Q: The target is a glutathione transferase from Rhabditina: MPSYKLTYFAVRGLAEPARLLFHLAGVPFEDERLTFGDGSWEKLKDKTPMGQMPVLNVDGFEIPQSAAITRYLARKFGFAGKTPEEEAWVDAVVDQFKDFFGEFRKLIIAQRAGKSVEEIEKLTKEVINPAVSSFFKILNGLLEKSKSGYLIGDSITFADLFIAEDMQSLKNFGFLNATEQPKIAAHLEKVYSHPKLKSYIASRPVTEI

The starting design is a 63-residue minibinder: MTRKEKVLKVLEEIKDMDFKNVEEFLKVLKERGLTEKDIKYLKRIFGAGQELISYVKKYLKNQ

In silico complex, binder last:
Amino acid sequence: MPSYKLTYFAVRGLAEPARLLFHLAGVPFEDERLTFGDGSWEKLKDKTPMGQMPVLNVDGFEIPQSAAITRYLARKFGFAGKTPEEEAWVDAVVDQFKDFFGEFRKLIIAQRAGKSVEEIEKLTKEVINPAVSSFFKILNGLLEKSKSGYLIGDSITFADLFIAEDMQSLKNFGFLNATEQPKIAAHLEKVYSHPKLKSYIASRPVTEI
Amino acid sequence: MTRKEKVLKVLEEIKDMDFKNVEEFLKVLKERGLTEKDIKYLKRIFGAGQELISYVKKYLKNQ
Repeated sequence: MPSYKLTYFAVRGLAEPARLLFHLAGVPFEDERLTFGDGSWEKLKDKTPMGQMPVLNVDGFEIPQSAAITRYLARKFGFAGKTPEEEAWVDAVVDQFKDFFGEFRKLIIAQRAGKSVEEIEKLTKEVINPAVSSFFKILNGLLEKSKSGYLIGDSITFADLFIAEDMQSLKNFGFLNATEQPKIAAHLEKVYSHPKLKSYIASRPVTEI
Repeated sequence: MTRKEKVLKVLEEIKDMDFKNVEEFLKVLKERGLTEKDIKYLKRIFGAGQELISYVKKYLKNQ
């Protein structure tokens, strides 16, 4: 069995789908969580393949990029879809997440920059709310067709892990609630109650993102 | 008064206070009359995390 080490900040963020996938597969790994702002990332950054986190180390071989890491693991562990067509759809959902995150991160950047309330309200109205609405429409369409309660096919895939973590973060920011989005909320609860995940999720550090 | 006006008024009232953590900060905001919907608005504007206090203080400094 390979030795696995996953390195990221001490938040769920882009690393959490991979962390969940290790637990889903029952595969041990070293979960390295760097404290933001203590200089540890600054010392490590130039040693990483692309100057970014997360990074997965597999017996000395390093893989960057959260979607690439999680897909690599999902293919090895059997959570990437059962057919080439399911694999394509799983990839499409993760690509939709990345497109959405590209819009949503504009809010996080503006908040960190201390932009005015008026600027953030305008950004939210003109960019964030439309992006959330469009993404929810896509997710609701997939869940409406789903017989399993998972996004693609009849069993959990890494697309479900990315979406569940993203939706938990949107819930924390006040963009998701069960009354307005019952199917999406039910999907989040289904993933979080999975027998292989629920113990880890209950014990993991609580973070907003 | 609008939700925005209510939230900003309370933030101005506490601008010189120090807080140990976000939980204490949010507790004080609620004691000063902010509802759960007001807190939701606050999080949408200033962020949802342990750094919420620093983002609020950065905003107030830039005024």

Where do they meet?

A: All structures and outcomes here are computed, with no measurement behind them. Binder K4, L8, I45, F46 and Y59 gather around V117 on a target helix. K4 also forms salt bridges with target E118 and E121, and binder Y41 hydrogen-bonds to E121. Binder helix 3 reaches target Q111 and the F173–F175 stretch, while helix 4 lies along target R112–G114.

Q: Is the design with R44M and Y55E predicted to be the better binder?

A: No, it is predicted worse, so the start remains the running best. Methionine keeps the backbone bond to target Q111 and touches T124, but loses arginine's hydrogen bond to G174 and packing on F175. Binder E55 gives up tyrosine's hold on target R112, despite its complementary charge.

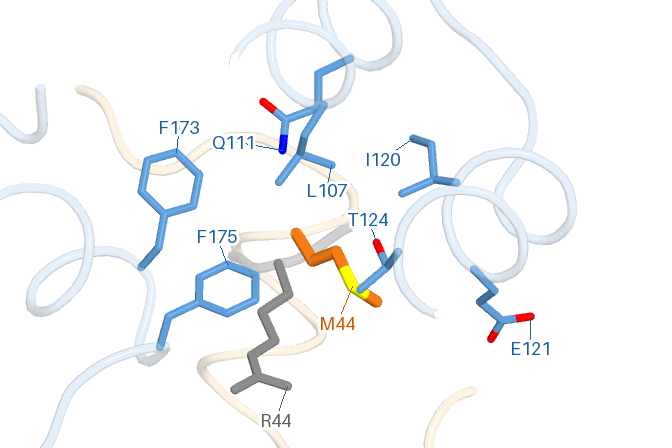
Binder edit R44M near target Q111, T124 and F175, with the old side chain gray, the new one orange and target residues blue. These views use one predicted model apiece and draw its polar contacts as dashes; only those that persist from model to model count as bonds in the text.

Q: How should G47K with Y59F rank against the running best?

A: Far below it, with no reliable pose predicted. Binder G47 sits in a loop grazing target Q111 and F173, where a long side chain may not fit. Y59 rests on target S116 and V117, so its edit could also contribute.

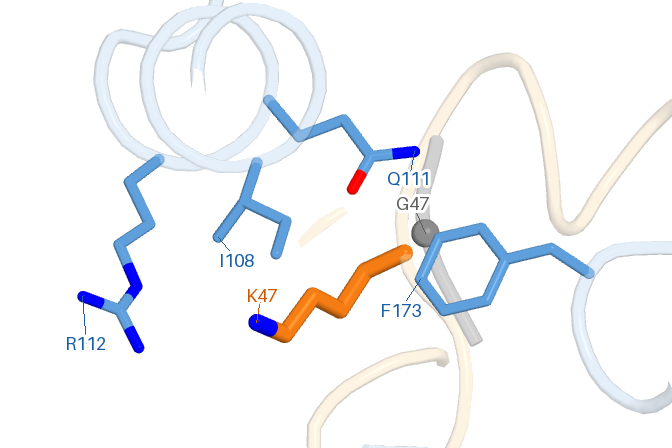
Binder edit G47K near target Q111, R112 and F173.

Q: Do Y41N and K58V make a stronger binder?

A: No, it is predicted far weaker, and its placement is uncertain. Binder Y41 hydrogen-bonds to target E121, and K58 to the backbone of target R112. Asparagine may be too short for the former bond, and valine's side chain cannot make the latter.

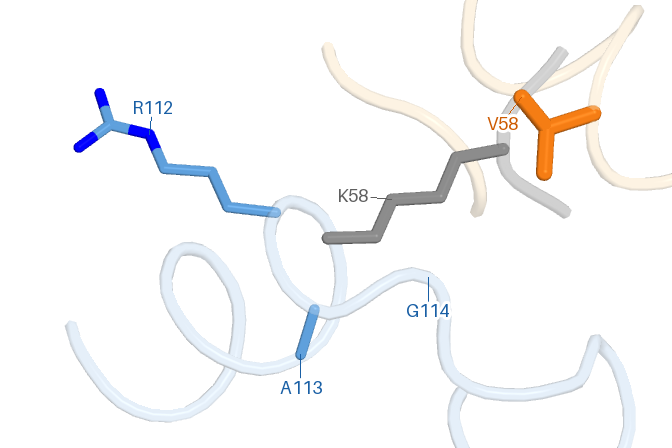
Binder edit K58V near target R112, A113 and G114.

Q: Is the design with K43F and Y55N worse at binding?

A: No, it is predicted better and becomes the running best. Binder F43 packs against target F173, which lysine only brushed, plausibly a favorable aromatic pairing. N55 trades tyrosine's contact with target R112 for Q111, while binder E51 gains a salt bridge to R112. Neither edit can take sole credit.

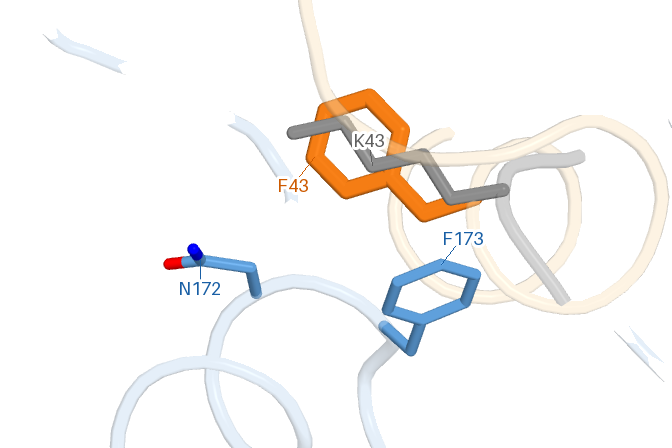
Binder edit K43F near target N172 and F173.

Q: Do I45H and F46S help or hurt?

A: They are predicted to hurt badly, leaving no dependable pose. Binder I45 lies against target V117 and I120, with F46 at the fringe. More polar side chains probably suit this hydrophobic patch poorly.

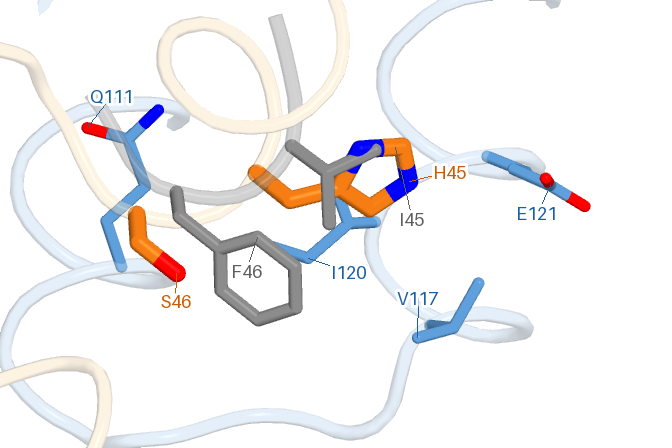
Binder edits I45H and F46S near target Q111, V117, I120 and E121.

Q: Would K4L with F46Q be the better binder?

A: No, it is predicted far worse. Leucine still touches target V117 but cannot form lysine's salt bridges to E118 and E121. Binder Q46 only skims target Q111, and binder L8 loses V117. Both lost charge pairing and looser packing may matter.

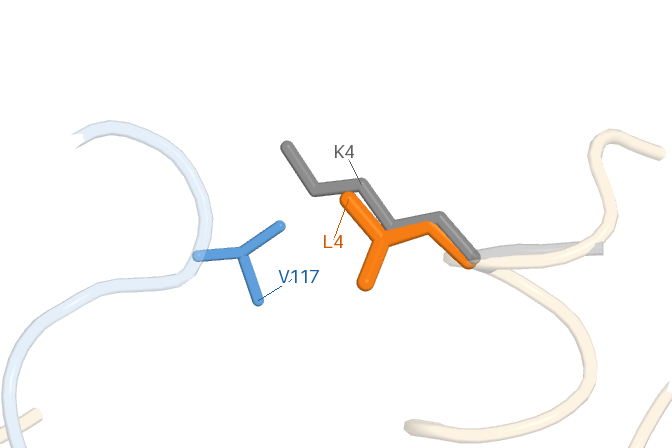
Binder edit K4L near target V117, with the old binder laid onto the new pose.

Q: Where does F43L with I45K rank?

A: Far below the running best in prediction, without a trustworthy pose. Lysine would bring a charge to target V117 and I120, which is probably costly, and leucine removes the ring that meets target F173.

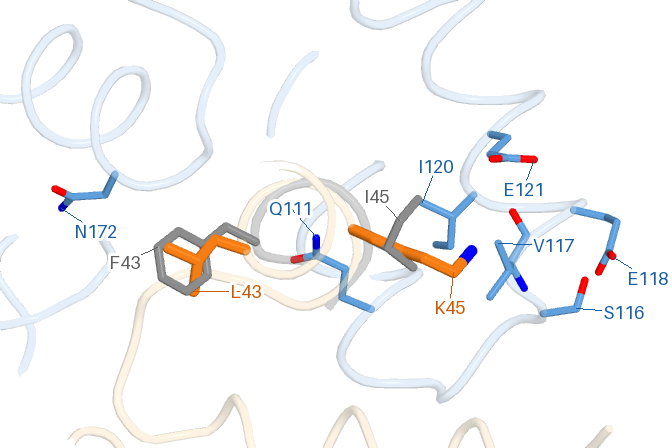
Binder edits I45K and F43L near target V117, I120 and N172, with the variant laid onto the earlier pose.

Q: Is the design with F46S and K58Q stronger?

A: No, it is expected to be weaker. Glutamine preserves the packing on target A113 and G114, and position 46 stays marginal. Elsewhere, binder I45 and A48 lose backbone bonds to target Q111 and E208, perhaps reflecting a shift in seating.

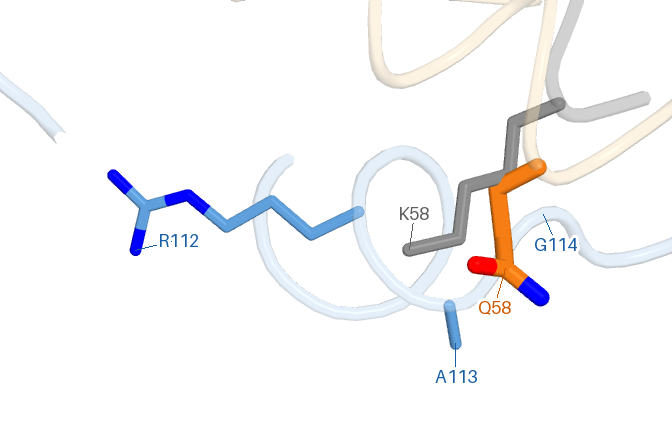
Binder edit K58Q near target R112, A113 and G114.

Q: Is Y41W with N55E worse than the running best?

A: Yes, it is modelled as worse. Tryptophan keeps the hydrogen bond to target E121 and adds packing there and on V117, but binder K4 loses E121 and L8 loses V117. The larger ring may displace its neighbors. Binder E55 also retains little contact with target Q111.

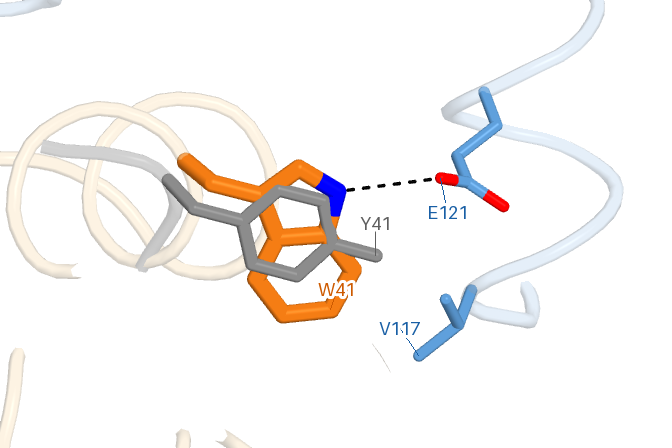
Binder edit Y41W near target V117 and E121.

Q: Do K40N and E51Q help or hurt?

A: They help greatly in the prediction, and both carry forward. Binder N40 hydrogen-bonds to the backbone of target G174, whereas lysine hardly met the target. Q51 gives up the salt bridge to target R112 but packs against both R112 and E208, probably relieving repulsion from the latter. Binder R44 also gains a backbone-to-backbone bond with target F173.

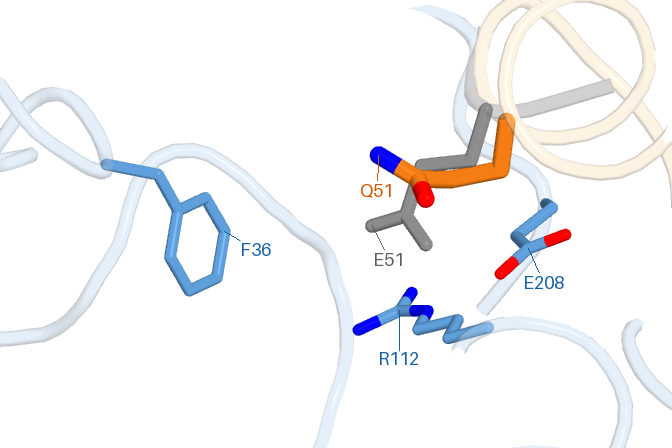
Binder edit E51Q near target F36, R112 and E208.

Q: Is N21D with K58R predicted to bind better?

A: No, it is predicted comparable, so neither edit is kept. Binder position 21 is in a loop with no steady target contact. Arginine bonds to the backbone of target R112 just as lysine does, and still touches G114, though no longer A113.

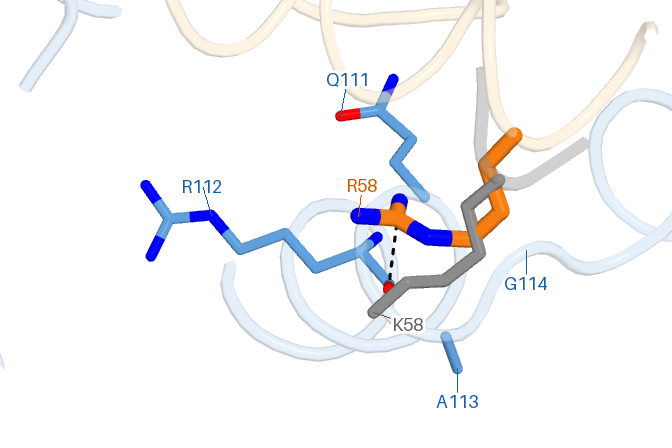
Binder edit K58R near target R112, A113 and G114.

Q: How should N21D with S54K be ranked?

A: Above the running best in predicted binding, so both edits stay. Neither position makes lasting contact with the target before or after, and the contacts do not explain the gain.

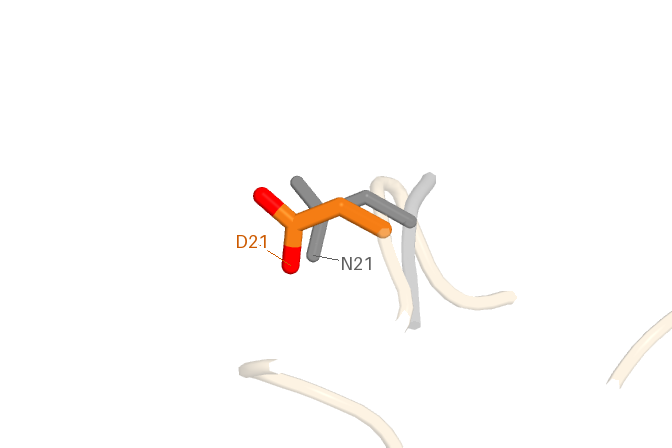
Binder edit N21D, with no target residue close enough to draw.

Q: Do Y41N and K58R give a stronger binder?

A: No, it is computed to be far weaker. Binder N41 loses the bond to target E121, and K4 and L8 no longer pack against target V117. Arginine keeps target G114 but not A113. Since K58R appeared in a comparable design earlier, Y41N is the likelier cause.

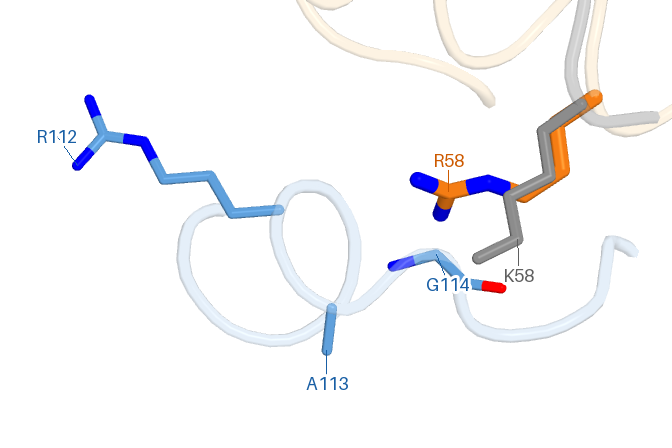
Binder edit K58R near target R112, A113 and G114, with the old binder laid onto the new pose.

Q: Is L8F with G47Q worse at binding?

A: Yes, it is predicted far worse, with no convincing pose. Phenylalanine may crowd the spot where binder L8 meets target V117, and the binder loop may need glycine's small size or flexibility.

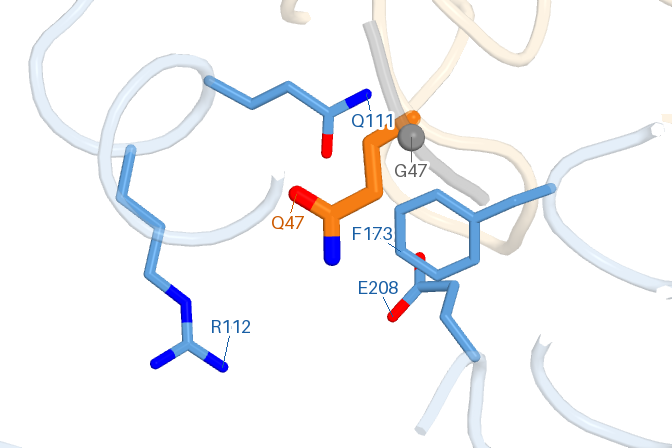
Binder edit G47Q near target Q111, F173 and E208.

Q: Do N40L and F43W help or hurt?

A: They hurt predicted binding greatly. Leucine still touches target G174, but its side chain cannot hydrogen-bond. Tryptophan still meets target F173, so the lost bond is the visible cost, though added bulk may matter too.

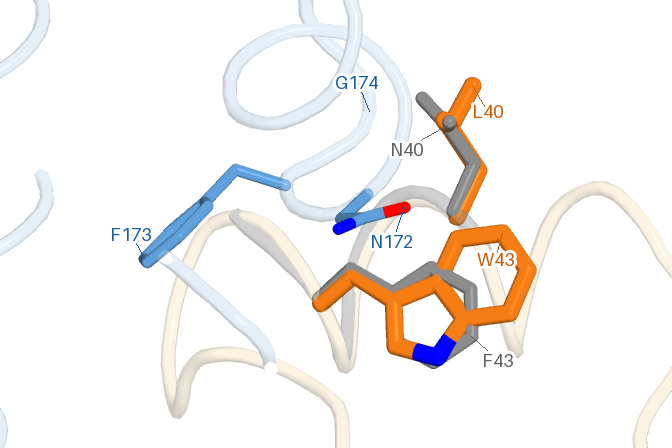
Binder edits F43W and N40L near target N172, F173 and G174.

Q: Is the design with R44I and N55K the better binder?

A: No, it is predicted far worse. Isoleucine packs against target T124 and F175 but loses arginine's bonds to the F173 and G174 backbone, and binder N40 loses its G174 bond too. Binder K55 comes away from target R112, possibly through charge repulsion, and only grazes Q111.

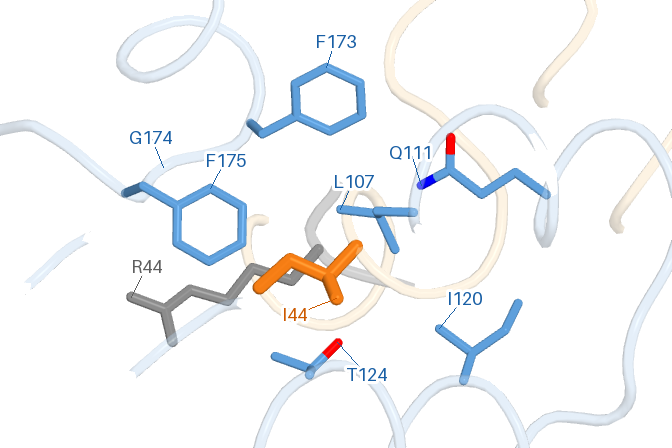
Binder edit R44I near target T124, F173, G174 and F175.

Q: Where does N40E with N55Y rank?

A: Far below the running best, by prediction. Glutamate hydrogen-bonds to target N177 in place of the G174 backbone, and tyrosine keeps target R112 but loses Q111. Binder L8, I45 and Q51 also lose contacts, and new ones, including a salt bridge from binder K37 to target E180, apparently do not compensate.

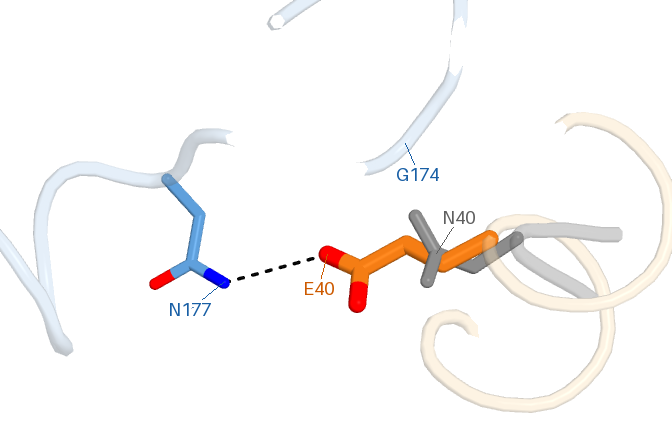
Binder edit N40E near target G174 and N177.

Q: Which design is best overall?

A: The one carrying N21D, K40N, K43F, E51Q, S54K and Y55N. It is predicted to bind far better than the start, with a confidently modelled interface. Its sequence is: MTRKEKVLKVLEEIKDMDFKDVEEFLKVLKERGLTEKDINYLFRIFGAGQQLIKNVKKYLKNQ

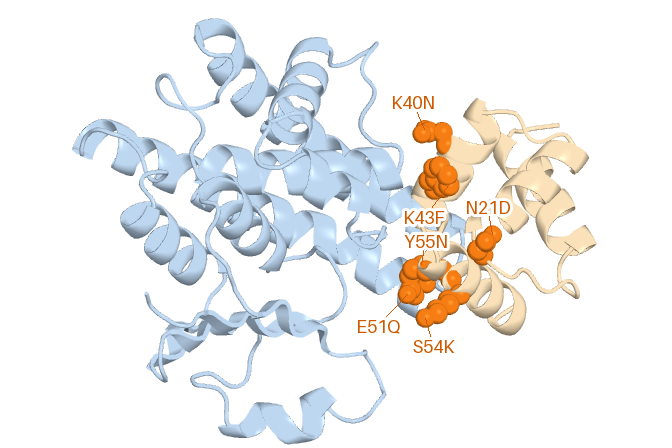
The final complex, with the target pale blue, the binder pale orange and side chains that differ from the start as orange spheres.

Q: What does this target want from a binder?

A: The edits come in pairs, so preferences at single positions are inferences. Around target V117 and I120, the predictions favor hydrophobic packing from binder L8, I45 and Y59. Beside that patch, they favor a positive K4 for target E118 and E121, and Y41 as a donor long enough to reach E121.

At target F173–F175, they favor a phenyl ring at binder position 43, with N40 and R44 hydrogen-bonding to the target backbone. Near target Q111, R112 and E208, they favor neutral amides at binder positions 51 and 55.

The predictions argue against polar replacements at binder positions 45 and 46, long side chains in place of G47, a charge at 55, shortening Y41, and trading the polar bonds of K4, N40 or R44 for hydrophobic contact alone.